# Editing a minibinder against archease

The target was archease from a Nitrososphaerales archaeon, possibly a single domain of the full protein. Archeases assist the RNA ligase RtcB.

Target sequence: MSQVRYRMLEHMTDAYIEAYGRDLNEAYSNAAYALTDTVVDIEKVYTEFSKVIEVQGYDLLNLLYNWLEAVLLEMQVEQNVYRAFSTTVSKDDEQWVLRAECFGEKFLAEKHHPKVEVKAVTYHLMEVFQEGNRFVLRFLLDL

Starting binder, 88 residues: QLTLLEYFILYNKVLESLDDKSRKELKERFREFLLEMRKLKKGRSPKSPKLKSSDPKSYRRAYRAFIKFVRSFAKKHGVDIKDFILLQ

Co-folded model of the target and the binder:
Amino acid sequence: MSQVRYRMLEHMTDAYIEAYGRDLNEAYSNAAYALTDTVVDIEKVYTEFSKVIEVQGYDLLNLLYNWLEAVLLEMQVEQNVYRAFSTTVSKDDEQWVLRAECFGEKFLAEKHHPKVEVKAVTYHLMEVFQEGNRFVLRFLLDL
Amino acid sequence: QLTLLEYFILYNKVLESLDDKSRKELKERFREFLLEMRKLKKGRSPKSPKLKSSDPKSYRRAYRAFIKFVRSFAKKHGVDIKDFILLQ
């Protein structure tokens, strides 16, 4: 279980994802991994370049939403798909901050084999909680 | 639903066939389109008092309009899109 990055939950109409980590950094990295793997075959993505993405949130749910939205926009607008995410989640007095170095390449349909179009990240059914010695993130992607 | 998948593939192929200036213009238009669509179909945070419900007809209409824009943009810049089986 601690070796698994994410799993899909029931998905009759949308993609409902549960991502795991032993700390917040790992959990948020695995959430972005799961989002990317929903859209493309992430195992086919190489690490040709890196890009830094920073987002903020007033709580952990808002942080997750903003983080996943930033990753989705990278795929939709910039045509960047990322294989790996080196994330740091921290809190100052007023807000949560996530900084990530994202490693990937430009999207190529014949290489990355698009799977499912994700229209948006939603707050619907979104959860951030701790279960034993791991964090669990649940989120639903609008298809 | 095929239109949505075709859209992702079409946008990427058109984008790669454009010069840098036209590519930047298309990206800006697409970013604007996505932000407008998010206004029509928002989730909400637990702390947010409320979020607008989506309007499926307005969403589909805007998506179709943007696809038509991308096709026009491709034609204007001499980009052949007939390779996309789902768009023919």

The site comprised a helical stretch of the target from L61 to E78, its neighbours Y58, D59 and Q79, and nearby strand and loop residues, including E117 to A120, T122 and Y123.

All structures and binding effects here were computed, not measured. Every edit was made to the binder, and each mutant was built on and compared with the best design so far, called the reference. The first reference was the starting binder, which had no reliable pose on the target.

## 1. Mutant L5H, F8Y

With L5H and F8Y in helix 1, the prediction was about level with the start. H5 lay against target E117 and hydrogen-bonded to it, including through the backbone, while Y8 packed and hydrogen-bonded with target Q76. These polar contacts brought no clear gain, and neither edit was kept.

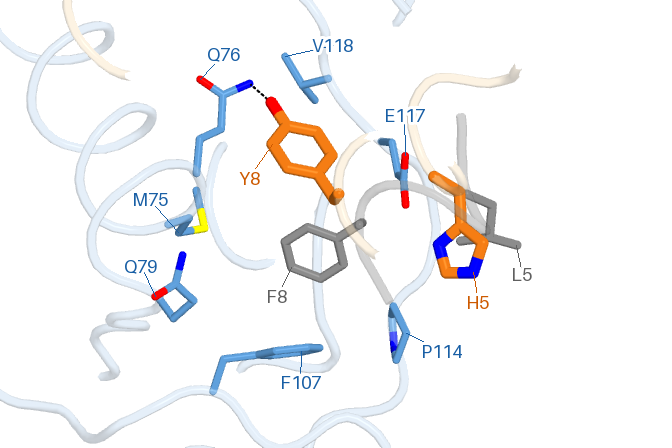
L5H and F8Y near target Q76 and E117, with old side chains gray, new ones orange and target residues blue. The close-ups each come from a single predicted structure, whose polar contacts are dashed; the text counts only contacts that most of the models share.

## 2. Mutant R31A, G43E

R31A in helix 2 and G43E in a loop were predicted to bind worse than the start. Both shifted the binder's charge toward negative, but neither design docked convincingly, so no contact could explain the decline. Both edits were dropped.

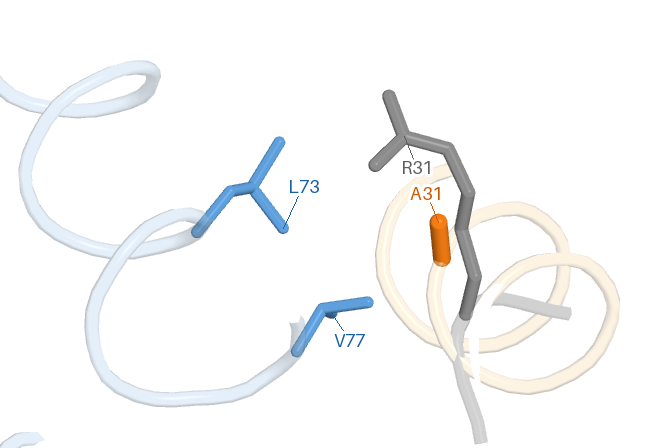
R31A with target L73 and V77.

## 3. Mutant L51F, Y63F

The loop edit L51F, paired with Y63F in helix 3, left predicted binding essentially unchanged. Enlarging one side chain and removing a hydroxyl from the other still gave no dependable pose. The start remained the reference.

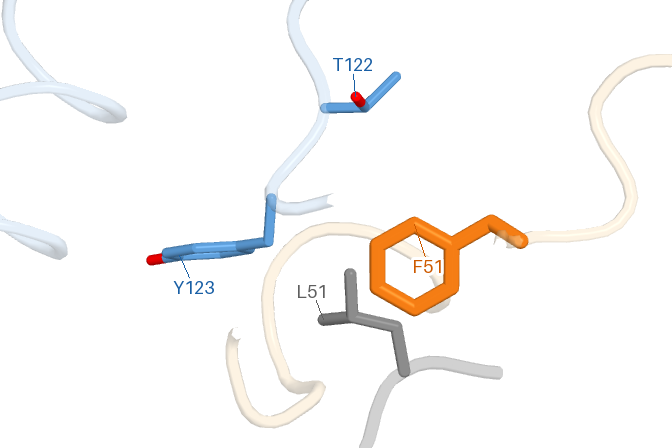
L51F near target T122 and Y123, with the old binder laid onto the new pose.

## 4. Mutant L4F, F8M, K42R

L4F and F8M in helix 1, with K42R in helix 2, came out ahead in the prediction. The binder now had a defined pose: F4 packed against target E117 and M8 against target F107, while R42 made no persistent contact. A broad ring and a flexible methionine may have helped seat helix 1, though their effects were not separated. All three edits entered the reference.

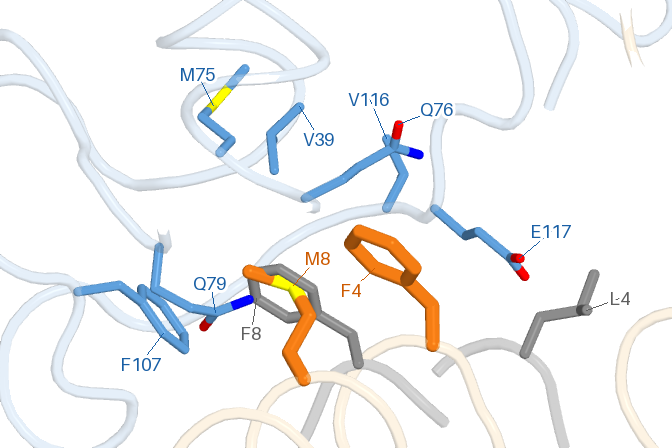
L4F and F8M among target residues including Q76, F107 and E117.

## 5. Mutant F4N, R31W, K50R

Combining F4N, R31W and the loop edit K50R gave a binder predicted to bind worse. In the reference, F4 rested on target E117, R31 packed on target V77 and formed a salt bridge with E78, and K50 only grazed target T122 and H124. The mutant's pose was uncertain. Losing either the ring or the charge pair could have been responsible, and the edits were discarded.

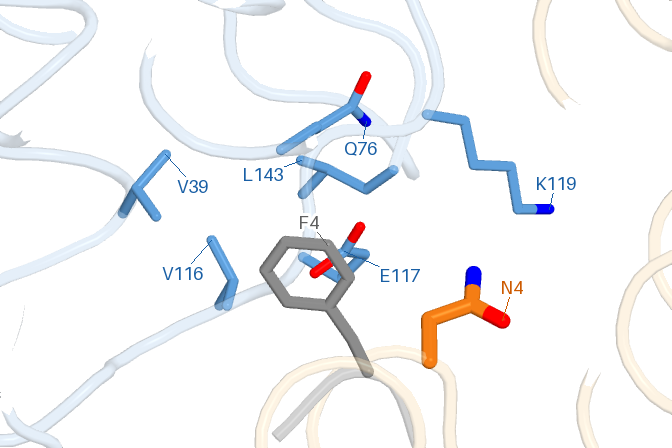
F4N beside target V116, E117 and K119.

## 6. Mutant L34N, R38E

Two helix 2 edits, L34N and R38E, came out far behind in the prediction. L34 had packed against target L73 and Q76. R38 had formed a salt bridge with target E69, hydrogen-bonded to Q76 and the K119 backbone, and rested on A120. The mutant lost its defined pose, plausibly because it put a polar amide on a hydrophobic patch and an acid beside another acid. The reference stood.

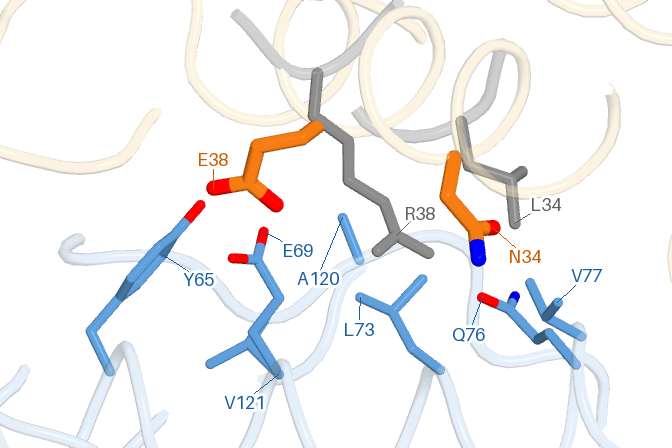
L34N and R38E near target E69, L73 and Q76, with the mutant laid onto the earlier pose.

## 7. Mutant Y11F, R31K

Y11F in helix 1 and R31K in helix 2 were predicted to bind worse. Y11 had packed on target V77 and Q79 and hydrogen-bonded to the V77 backbone, which phenylalanine has no hydroxyl to do. Lysine kept R31's charge but had less reach toward target E78. Either difference might explain why no reliable pose emerged, and neither edit was retained.

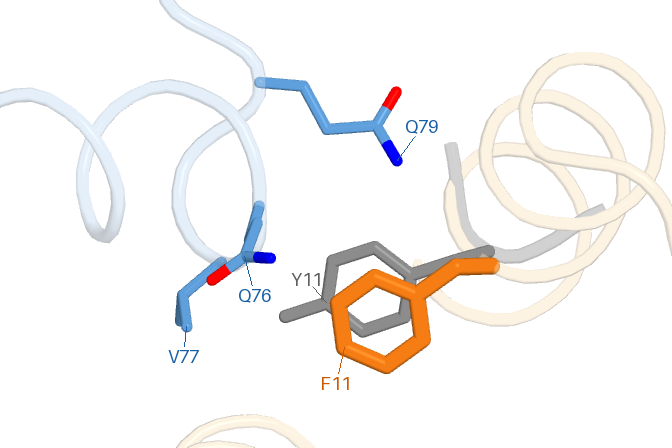
Y11F beside target Q76, V77 and Q79.

## 8. Mutant L5R, A62V

The mutant carrying L5R in helix 1 and A62V in helix 3 was predicted to bind far better. L5 had touched target P114, whereas R5 packed on E117, without a salt bridge. Position 62 stayed off the interface. Elsewhere, F4 gained packing on target K119 and N12 a hydrogen bond to target Q79. The binder gave up Y11's packing on Q79, F30's on Q76 and K52's salt bridge with target D14.

This suggested a reseating of the binder, which could not be assigned to either edit alone. The pair became part of the reference.

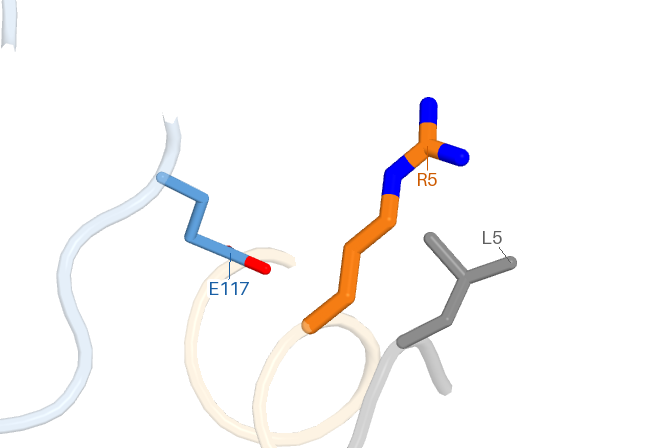
L5R beside target E117, with the old binder laid onto the new pose.

## 9. Mutant F4M, K50Q

F4M with K50Q fell behind in the prediction. F4 had spanned target E117 and K119, but M4 reached only K119. Position 50 held no lasting contact in either design, so the missing ring, whose flat face could cover both long side chains, was the likelier cause. Both edits were set aside.

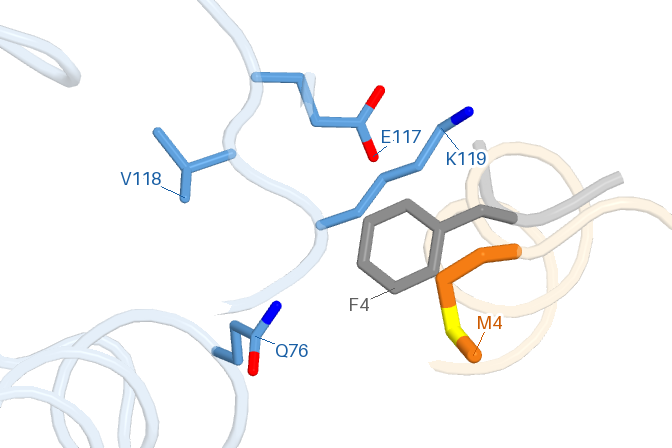
F4M with target Q76, E117, V118 and K119.

## 10. Mutant R38A, S48G, P49G, S72R

R38A, the loop edits S48G and P49G, and S72R in helix 3 made no clear difference to predicted binding. A38 merely brushed target Y65, E69 and A120, giving up the arginine's salt bridge and hydrogen bonds. The other three positions stayed out of contact. R38 thus appeared less essential than its many contacts implied, unless the other edits compensated. The reference was unchanged.

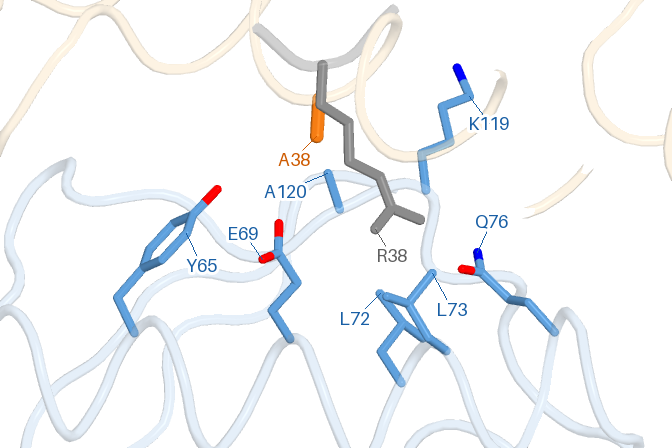
R38A facing target Y65, E69, Q76 and A120.

## 11. Mutant R5N, L34H

With R5N and L34H, the binder was predicted to bind far worse. R5 had packed on target E117 and L34 on target Q76, and the mutant no longer docked convincingly. This was the second large setback involving a polar residue at position 34, hinting at a need for a hydrophobic one, although shortening R5 may also have mattered. Neither edit was kept.

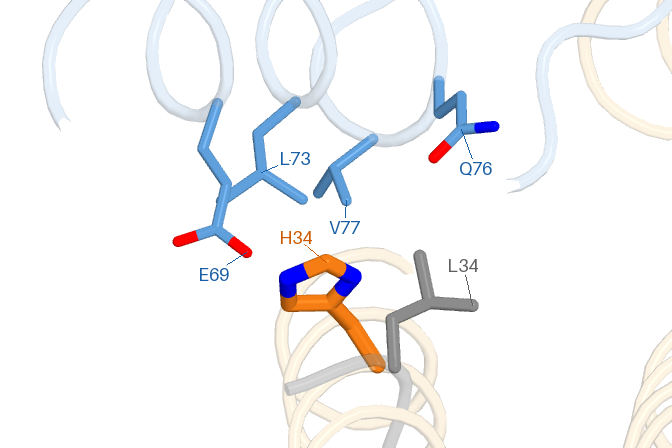
L34H near target E69, L73, Q76 and V77.

## 12. Mutant R5Q, P46R, L51V

R5Q and two loop edits, P46R and L51V, finished roughly level with the reference in the prediction. Q5 preserved the packing on target E117, suggesting that a positive charge was not required there. Where P46 had rested on target Y123, R46 packed on L61 and formed a salt bridge with D59. Position 51 remained off the interface. None of the edits went forward.

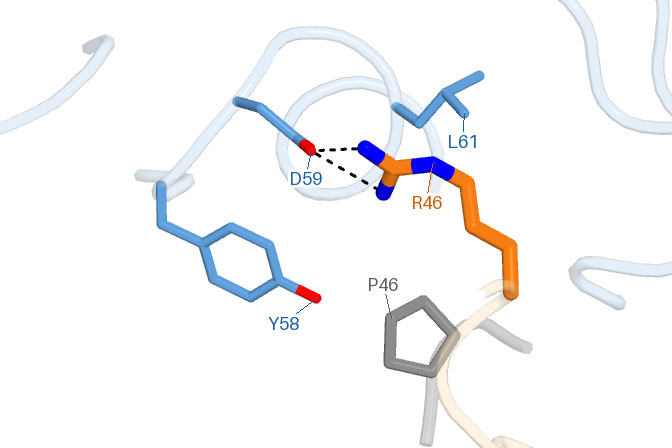
P46R near target Y58, D59 and L61, with the old binder laid onto the new pose.

## 13. Mutant N12L, R38W, P46I, P49L

Four hydrophobic edits, N12L, R38W, P46I and P49L, put the mutant far behind in the prediction, and no credible pose remained. Leucine could not reproduce N12's hydrogen bond to target Q79, and tryptophan may have been too bulky for R38's place beside target E69. P46 had packed on target Y123, while P49 had no regular partner. The cause could not be narrowed down, and all four were dropped.

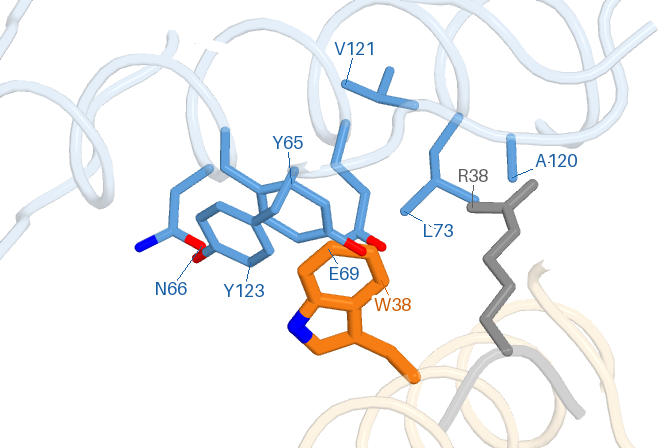
R38W near target Y65, E69, L73 and A120, with the mutant laid onto the earlier pose.

## 14. Mutant Y7I, F33Y

Y7I in helix 1 and F33Y in helix 2 were predicted to bind better. Neither position consistently touched the target before or after, so contacts did not explain the gain. A change in the binder's own packing was one possibility. Both edits joined the reference.

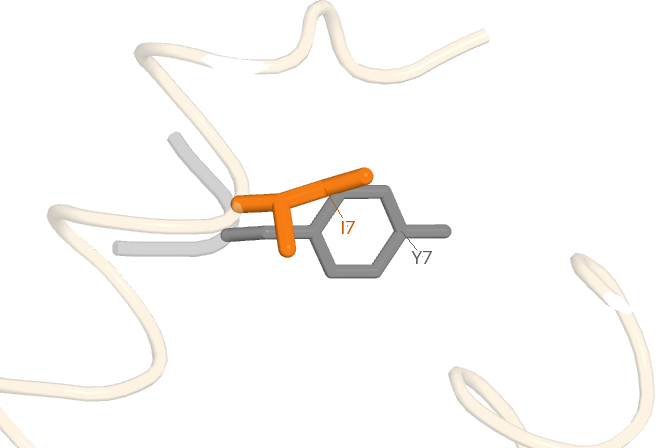
Y7I, with no target residue close enough to be drawn.

## 15. Mutant T3P, P46H, Y59Q, F69T

The loop edits T3P and P46H, with Y59Q and F69T in helix 3, came out ahead in the prediction. Only position 46 contacted the target. Proline had packed on target Y58 and Y123; histidine kept both, added L61 and N62, hydrogen-bonded to D59 and made a backbone hydrogen bond with Y58. A polar ring seemed suited to this mixed surface, though the edit was never tested alone.

Nearby, binder R44 gained packing on target Y65, a salt bridge with E69 and a backbone hydrogen bond to Y123. Binder K41 lost its salt bridge with target D142, and R42 its contacts with Y65. All four edits were adopted.

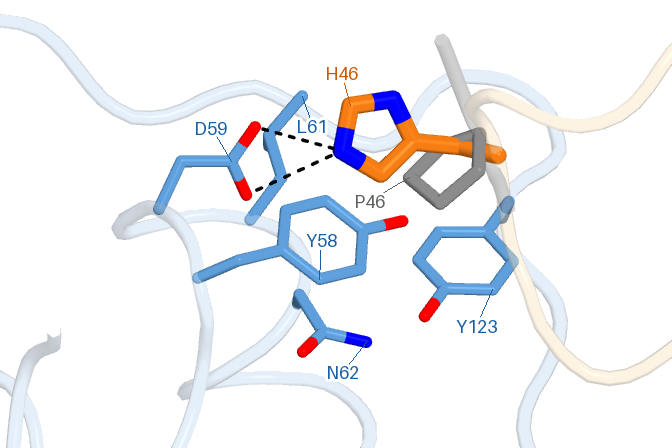
P46H among target Y58, D59, L61, N62 and Y123.

## 16. Mutant R5E, L35A, R44Y

R5E, L35A in helix 2 and the loop edit R44Y together were predicted to bind worse. E5 still packed on target E117, but now set like charges together. A35 lost leucine's faint contact with target E69 and L73. Y44 only skimmed target Y123, forfeiting R44's salt bridge, packing and hydrogen bond, and H46 lost its backbone bond to target Y58. A loosened loop was a plausible cause, and the edits were not kept.

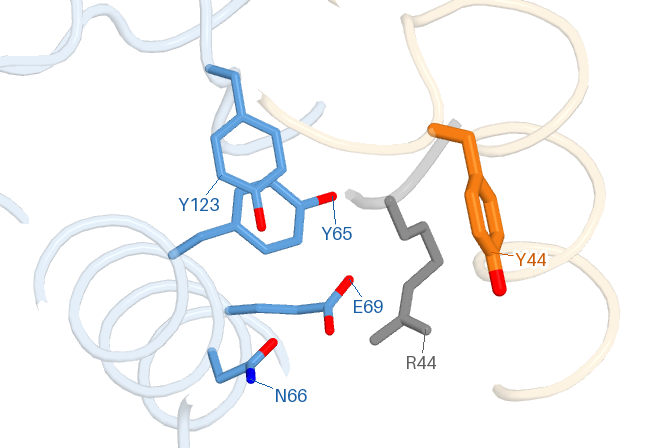
R44Y near target Y65, N66, E69 and Y123.

## The final design

Mutant 15 was the best overall, with a confidently modelled interface and far better predicted binding than the start. It carried T3P, L4F, L5R, Y7I, F8M, F33Y, K42R, P46H, Y59Q, A62V and F69T.

Final sequence: QLPFREIMILYNKVLESLDDKSRKELKERFREYLLEMRKLKRGRSHKSPKLKSSDPKSQRRVYRAFIKTVRSFAKKHGVDIKDFILLQ

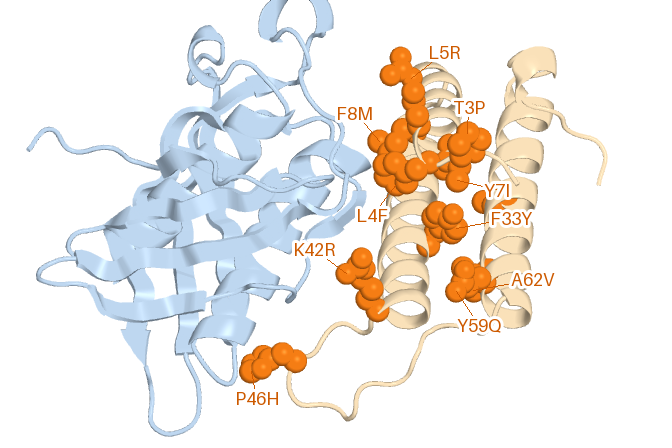
The final complex, with the target pale blue, the binder pale orange and side chains that differ from the start as orange spheres.

## What this target wants from a binder

Every mutant combined edits, so preferences at single positions remain inferences. On helix 1, the predictions favored an aromatic ring at position 4 across target E117 and K119, and a long, non-acidic side chain at position 5 against E117. M8 packed on target Q76, while Y11 and N12 supplied hydrogen bonds to the V77 backbone and Q79.

On helix 2, they favored hydrophobic L34 against target L73 and Q76, F30 against V77, and basic K27 and R31 beside E78. Position 38, facing target E69, accepted arginine or alanine. In the following loop, they favored R44 against target Y65 and E69, and H46 between Y58, D59 and Y123, with binder S45 and K47 also meeting Y58.

The predictions argued against polar residues at position 34, glutamate at 5 or 38, and tryptophan at 31 or 38. Removing the ring at position 4, the hydrogen-bonding groups at 11 and 12, or the arginines at 31 and 44 also went with weaker predicted binding.